Nanobody variants against a KOW domain-containing protein from Blastocystis

The nanobody covered a surface of strands and loops on the Blastocystis KOW domain-containing protein, together with part of a helix and the C-terminal tail. This surface mixed exposed hydrophobic side chains with positively charged ones. All structures and binding outcomes here were predicted by a model, and experiments might show otherwise.

Target sequence: MVKCLKSGKVVILTAGKYAGKKAVIVKVNEEGDGKYKFPYAVVCGVARPPRKVYTKMSEKAVAKRTSMRVFTKVVNLQHFMPTRYNVEFDFSALPAKEVAPEEKKAALKKIAQTFQQSYLKQNEITKERTKAGVAYLFKKLHF

Starting nanobody sequence: EVQLVESGGGLVQAGGSLRLSCVASGIIDSSYILAWYRQPPGNERDWVATIDEDNIAYADSVKGRFTVSRDNAKNTLYLQMNSLEPEDTATYYCWDDERGIWGQGTLVTVSS

The predicted pose of the binder on its target:
Amino acid sequence: MVKCLKSGKVVILTAGKYAGKKAVIVKVNEEGDGKYKFPYAVVCGVARPPRKVYTKMSEKAVAKRTSMRVFTKVVNLQHFMPTRYNVEFDFSALPAKEVAPEEKKAALKKIAQTFQQSYLKQNEITKERTKAGVAYLFKKLHF
Amino acid sequence: EVQLVESGGGLVQAGGSLRLSCVASGIIDSSYILAWYRQPPGNERDWVATIDEDNIAYADSVKGRFTVSRDNAKNTLYLQMNSLEPEDTATYYCWDDERGIWGQGTLVTVSS
């Protein structure tokens, strides 16, 4: 169980506001610390998934339809279900410590841009397992 | 294309039980990530449960009362619902999280 939990693992959150939503593990702290007295993971997920785009769309329409809202959250390791999927994203823009709301918003905007580019360029991914993980992460719930 | 068809919904009194089925027209084996969602009347669709080869997870509101399972030989996903409450009234949908496919839904009405 625990050895499968590492940066890049795609998980499904099982509690809270984002229950049922997909997220990516940014880091795992199996021991807890002074702020969190339980084993936890920092996750980053998609609050609003991208919309489908077509080859004939303008660049402006593509950018609008694929813009994403992302979130970050500290979750107890018991409050998500790991999947078999993994992705490779650069999360270095996320601050290691608590920061002002403006700084957090800027960091999440950078991550959203990274997610957007990965979505738009998913057919260019050469590692098949990573390509599958990206496709899975951005699969939109439709009605 | 794979299609999902739910069945087993109906009218039941509080405290009762129902078993929902979701039959897939294609192969669903243990590696597929499958889920149940529900949409209460006039509300958004809520996550209920997810299952894959190693794990099962439930929403807090249904833990201990609902059980998800599957029969891969029949390409069927099940939801056993016990101790039903009026708040469980909803259209229940089967979801293939990897193919991005919904079933048509089956209505469950729990009367007090």
């Amino acid at each position: 169980m625990v050895k499968c939990l590492k940066s890049g693992k795609v998980v499904i959150l099982t509690a809270g506001k984002y229950a049922g939503k997909k997220a990516v593990i940014v880091k795992v702290n199996e021991e807890g610390d002074g702020k969190y007295k339980f084993p936890y993971a920092v996750v980053c997920g998609v609050a609003r998934p991208p919309r489908k785009v077509y080859t004939k769309m303008s660049e402006k329409a593509v950018a609008k339809r694929t813009s994403m809202r992302v979130f970050t959250k500290v979750v107890n390791l018991q409050h998500f279900m790991p999947t078999r999927y993994n992705v490779e994203f650069d999360f270095s823009a996320l601050p290691a410590k608590e920061v002002a709301p403006e700084e957090k918003k800027a960091a999440l905007k950078k991550i959203a841009q990274t997610f957007q580019q990965s979505y738009l360029k998913q057919n260019e991914i050469t590692k098949e397992r990573t390509k599958a993980g990206v496709a899975y992460l951005f699969k939109k719930l439709h009605f | 294309e794979v299609q999902l068809v739910e069945s087993g919904g109906g009218l039941v009194q509080a405290g009762g039980s129902l078993r929902l089925s979701c039959v897939a027209s294609g192969i669903i084996d243990s590696s597929y990530i499958l889920a149940w969602y529900r949409q209460p009347p006039g509300n958004e669709r809520d996550w209920v449960a997810t299952i894959d080869e190693d794990n099962i997870a439930y929403a807090d509101s249904v833990k201990g009362r609902f059980t998800v399972s599957r029969d891969n030989a029949k390409n069927t996903l099940y939801l056993q619902m016990n101790s039903l409450e009026p708040e469980d009234t909803a259209t229940y949908y089967c979801w293939d999280d990897e193919r991005g496919i919904w079933g048509q839904g089956t209505l469950v009405t729990v009367s007090s």

In the starting binder's CDR3, Asp97 and Glu98 formed salt bridges with target Lys22 and Arg84 and hydrogen bonds with target Tyr136 and Tyr85, respectively. Ile33 of CDR1 rested against target Thr83, Tyr85 and Tyr136, while CDR2 gathered around target Met81. Binder Tyr37, Arg45, Trp95 and Trp102 lay along the tail, around target Leu141 and Phe143. Each variant was built from, and compared with, the best design so far, called the incumbent.

Y32Q+N55F+E98W+R99D was a far poorer predicted binder and had no reliable pose. Tryptophan could not reproduce the salt bridge from binder Glu98 to target Arg84, which may have contributed, although the replacements were not tested separately.

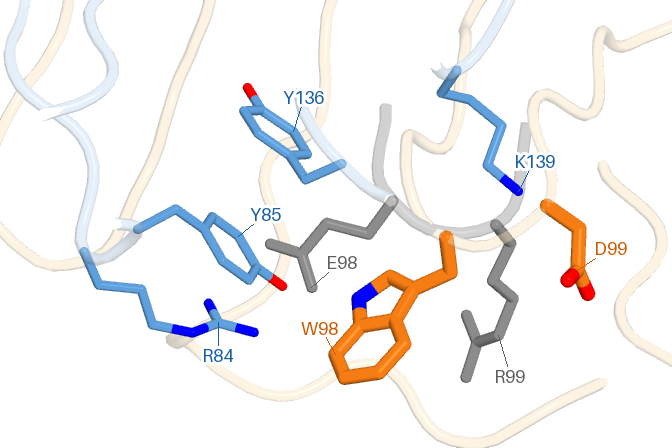
E98W and R99D are laid onto the earlier pose near target Arg84, Tyr85, Tyr136 and Lys139, with old side chains gray, new ones orange and target residues blue. Here and below, any dashes link polar atoms that lie close in one sampled model; a bond that most other predictions lack is treated as absent in the text.

S31D+W95D gave a much poorer predicted binder, which could not be placed with confidence. Binder Ser31 had bonded to target Arg84 through its backbone, and binder Trp95 had lain against target Lys140 and Leu141. Exchanging that broad ring for a small charged group plausibly cost hydrophobic contact.

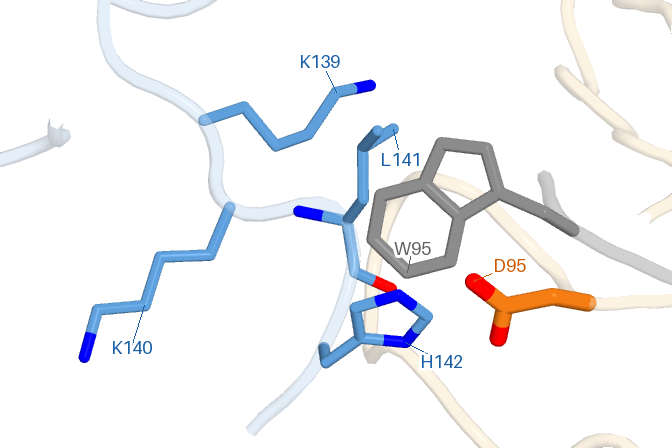
W95D is shown with target Lys139, Lys140, Leu141 and His142.

D97G+G100A was also a far poorer predicted binder, with no settled pose. Binder Gly100 had only grazed target Lys139, so the likelier cause was removal of the carboxylate that engaged target Lys22 and Tyr136.

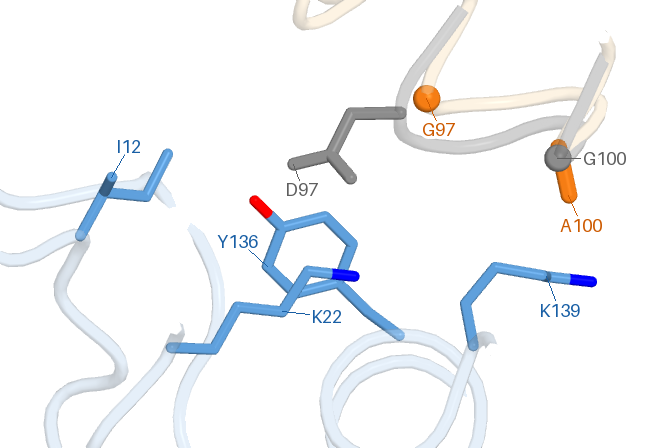
D97G and G100A are laid onto the earlier pose near target Lys22, Tyr136 and Lys139.

Y58F+E98D was a comparable predicted binder, and the incumbent stayed. Either ring at binder position 58 merely brushed target Thr14. The shorter Asp98 lost the bridge to target Arg84 but kept the hydrogen bond to target Tyr85, and its backbone bonded to target Lys139, perhaps in compensation.

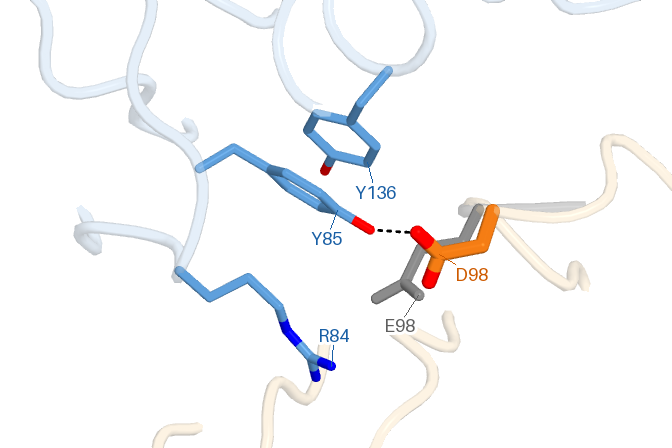
E98D is shown with target Arg84, Tyr85 and Tyr136.

N55R+D97T produced a far poorer predicted binder of uncertain placement. Binder Asn55 had leaned on target Met81. The variant both added a positive charge and removed the acid paired with target Lys22, which probably suited this basic surface badly.

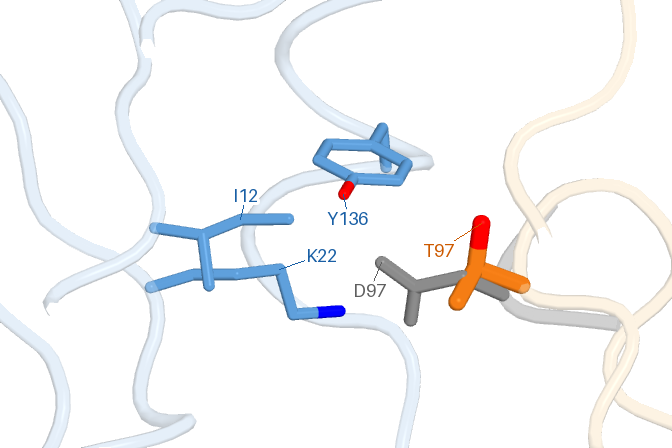
D97T is shown with target Ile12, Lys22 and Tyr136.

D52Y+A57R was a far better predicted binder and became the incumbent. Both original residues had contacted target Met81. Binder Tyr52 now rested on target Thr83, while the long Arg57 lay across target Thr14 and Met81 and donated hydrogen bonds to the target backbone at Gln78 and Phe80. Elsewhere, binder Tyr37 gained a bond to the backbone of target Gly20, and binder Ile33 and Asn55 lost their packing with target Tyr85 and Met81, respectively. The larger side chains may have covered the surface more fully, but neither could be credited alone.

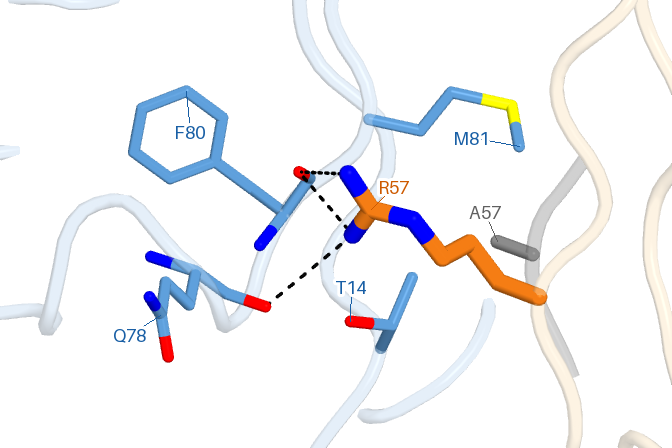
A57R is shown with target Thr14, Gln78, Phe80 and Met81.

R57A+Y58D+D97S+E98P was a much poorer predicted binder than this new incumbent. No dependable pose emerged. The binder had lost both acids facing target Lys22 and Arg84, along with the arginine that reached the target backbone, leaving several possible causes.

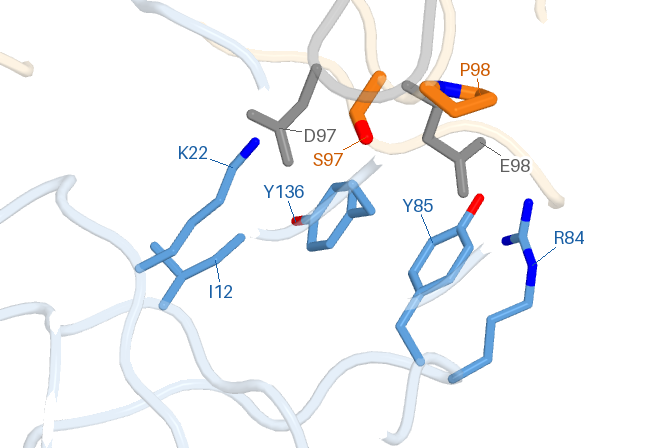
E98P and D97S are laid onto the earlier pose near target Lys22, Arg84, Tyr85 and Tyr136.

S31G+I33F+I56V+D97Y yielded a far poorer predicted binder, again without a trustworthy pose. Tyrosine offered target Lys22 no countercharge, and new rings at binder positions 33 and 97 may have crowded target Tyr136, which both earlier residues had touched.

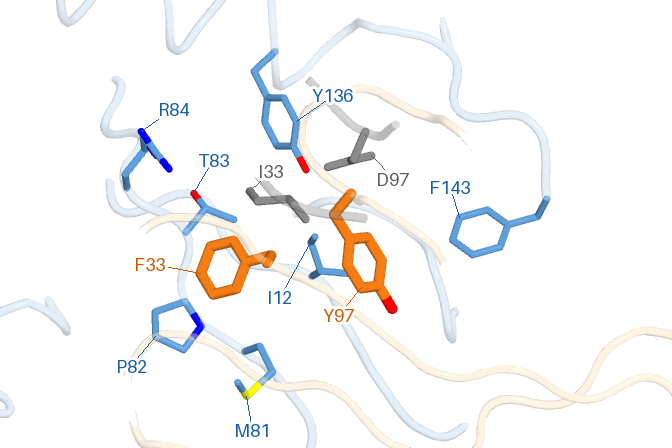
D97Y and I33F are shown with target Ile12, Met81, Thr83, Arg84 and Tyr136.

With S31Y+T50F+Y52E+E98L, the nanobody was a far poorer predicted binder and its position was unresolved. Leucine could not make the polar bonds of binder Glu98 to target Arg84 and Tyr85. The contacts of binder Thr50 with target Met81 and binder Tyr52 with target Thr83 may also have suffered.

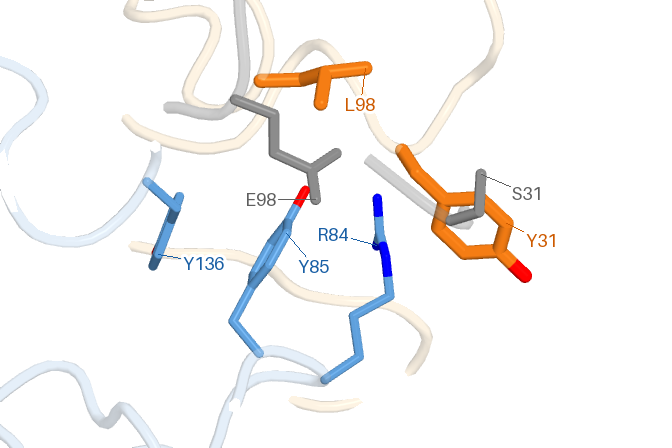
E98L and S31Y are laid onto the earlier pose near target Arg84, Tyr85 and Tyr136.

I51M+R57G+Y58A+E98D was a better predicted binder and took over as the incumbent, retaining Tyr52. This time binder Asp98 held both the salt bridge to target Arg84 and the hydrogen bond to target Tyr85. Binder Met51 made no lasting contact, and Gly57 and Ala58 only skimmed the target. The bonds from binder Arg57 and Tyr37 to the target backbone disappeared, while binder Ile33 and Asn55 regained their packing with target Tyr85 and Met81. Arginine was thus dispensable here, though the contacts did not clearly explain the gain.

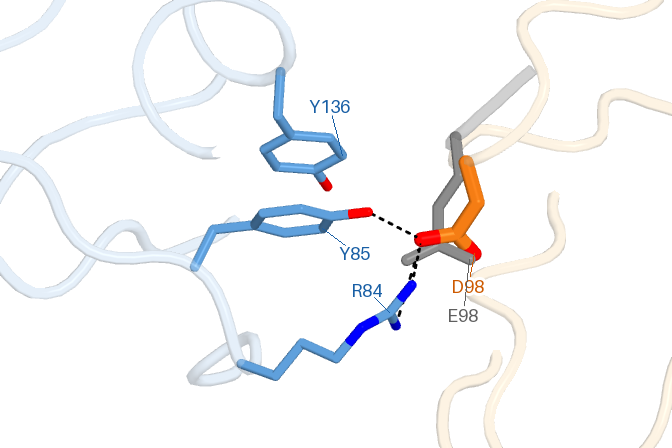
E98D is shown beside target Arg84, Tyr85 and Tyr136.

E53P+D98A was a much poorer predicted binder and adopted a different pose. Binder Ala98 lay against target Gln117 and Lys121, and position 53, previously without a stable contact, grazed target Gln113. Losing the acid's bonds to target Arg84 and Tyr85 may have released the original pose, although proline could also have altered CDR2.

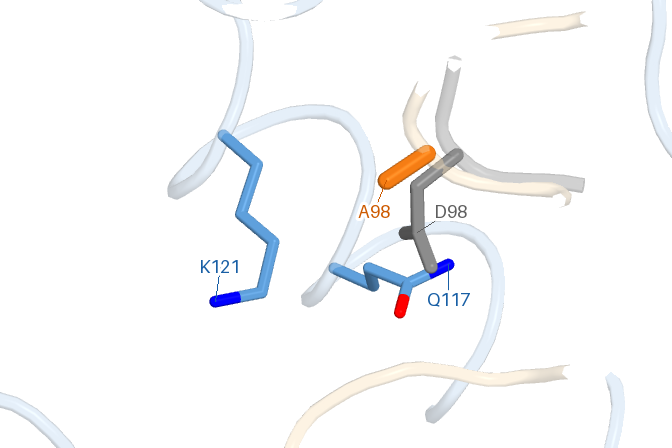
D98A is shown near target Gln117 and Lys121, with the old binder laid onto the new pose.

S31G+I56W+D97T+D98I was about as good a predicted binder as the incumbent, which was kept. It sat differently, without either salt bridge: binder Thr97 met target Asp90, and binder Ile98 met target Gln117, Ser118 and Lys121. The tie therefore did not show that the acids were expendable at the original site.

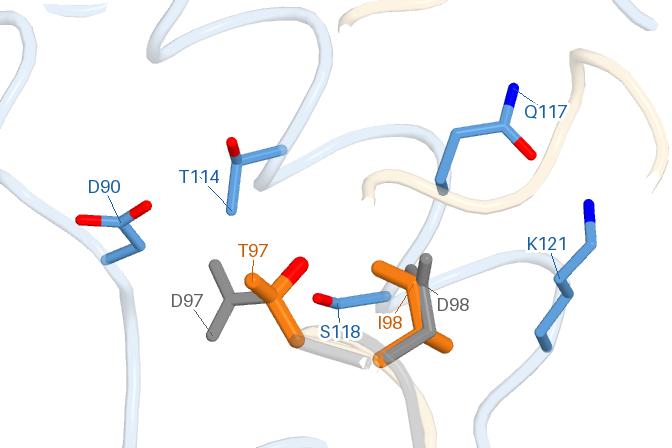
D98I and D97T are shown near target Asp90, Gln117, Ser118 and Lys121, with the old binder laid onto the new pose.

S31L+I33F+N55F+D97R made a far poorer predicted binder with no convincing placement. Arginine would put a positive charge where binder Asp97 had paired with target Lys22, suggesting repulsion, and the other replacements added bulk at existing contacts.

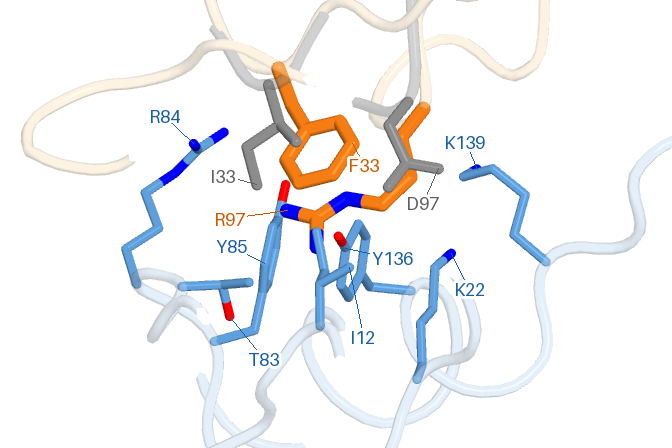
D97R and I33F are laid onto the earlier pose near target Lys22, Thr83, Tyr85 and Tyr136.

S31G+Y52R+A58N+D97E was a far poorer predicted binder, with a shifted pose. Binder Glu97 still bonded to target Tyr136 and touched target Ile12 but lost the bridge to target Lys22, suggesting that length mattered as well as charge. Binder Arg52 contacted target Met81 and the Pro82 backbone instead of Thr83, and binder Asn55 gained a bond to the backbone of target Phe80. Meanwhile, binder Gly31 lost the bond to target Arg84, binder Ile33 left target Tyr85 and Tyr136, and binder Trp47 left target Thr14.

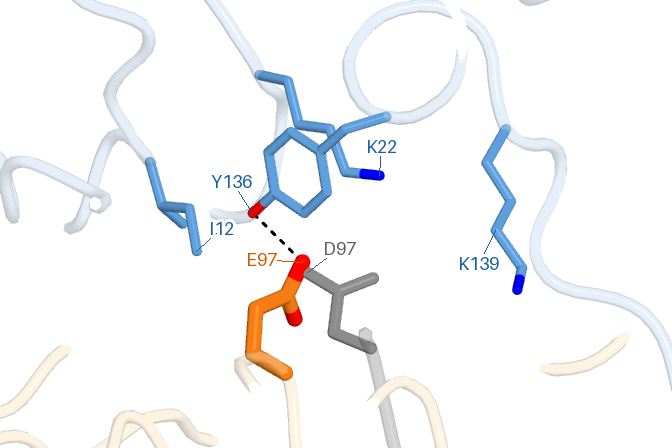
D97E is shown with target Ile12, Lys22, Tyr136 and Lys139.

T50N+N55L+D97E+R99K gave a much poorer predicted binder and no reliable pose. Binder Thr50 and Arg99 had made little or no contact, so suspicion fell on the longer acid facing target Lys22 and the replacement beside target Met81.

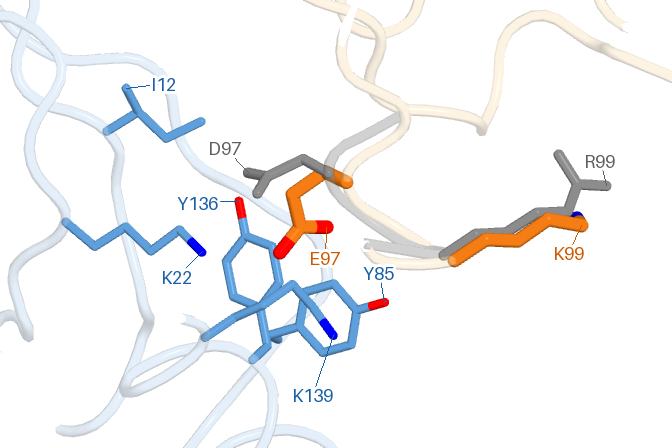
D97E and R99K are laid onto the earlier pose near target Lys22, Tyr85, Tyr136 and Lys139.

I33V+D97P was a far poorer predicted binder, with its placement in doubt. Proline removed the charge paired with target Lys22 and may have distorted CDR3, while valine offered less surface to target Thr83, Tyr85 and Tyr136.

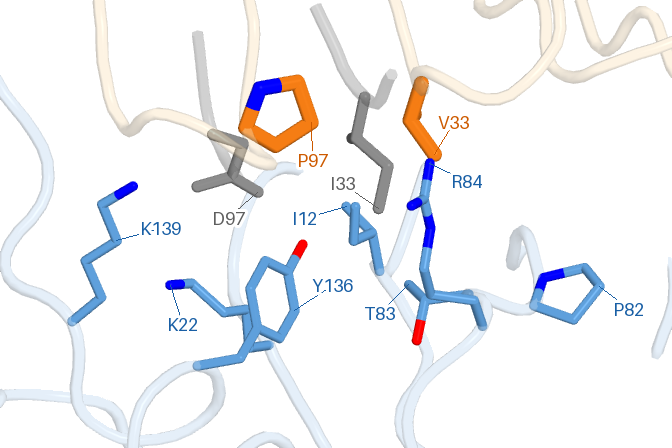
D97P and I33V are shown with target Ile12, Lys22, Thr83 and Tyr136.

The best design overall carried I51M+D52Y+A57G+Y58A+E98D relative to the start. It was a far better predicted binder than the starting nanobody, and its interface was modelled with moderate confidence.

Final nanobody sequence: EVQLVESGGGLVQAGGSLRLSCVASGIIDSSYILAWYRQPPGNERDWVATMYEDNIGAADSVKGRFTVSRDNAKNTLYLQMNSLEPEDTATYYCWDDDRGIWGQGTLVTVSS

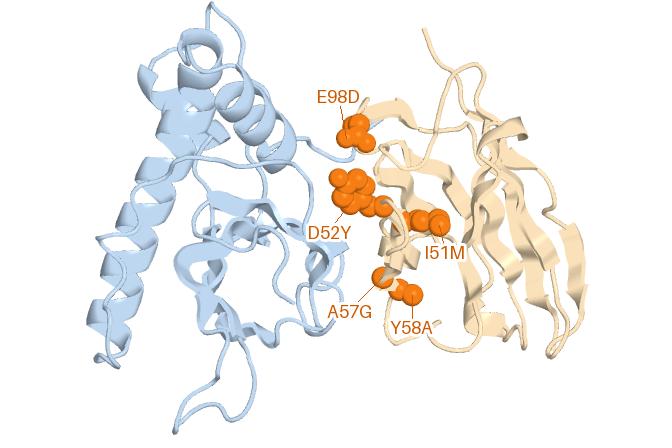
The final complex is shown with the target pale blue, the binder pale orange and side chains that differ from the start as orange spheres.

At this site, the predictions favored two acids in the binder's CDR3: aspartate at position 97 for target Lys22 and Tyr136, and aspartate or glutamate at 98 for target Arg84 and Tyr85. They also favored designs with binder Tyr52 on target Thr83 and binder Ile33 nearby. Hydrophobic contact came from binder Trp47 near target Thr14 and Ala19, and from binder Tyr37, Tyr93, Trp95 and Trp102 around target Leu141 and Phe143, although of these only Trp95 was varied. Binder positions 57 and 58 could be small. The predictions argued against any replacement of Asp97, even glutamate, as well as an uncharged residue at binder position 98 or an acid at 95. Because replacements always came in groups, each of these preferences remained an inference.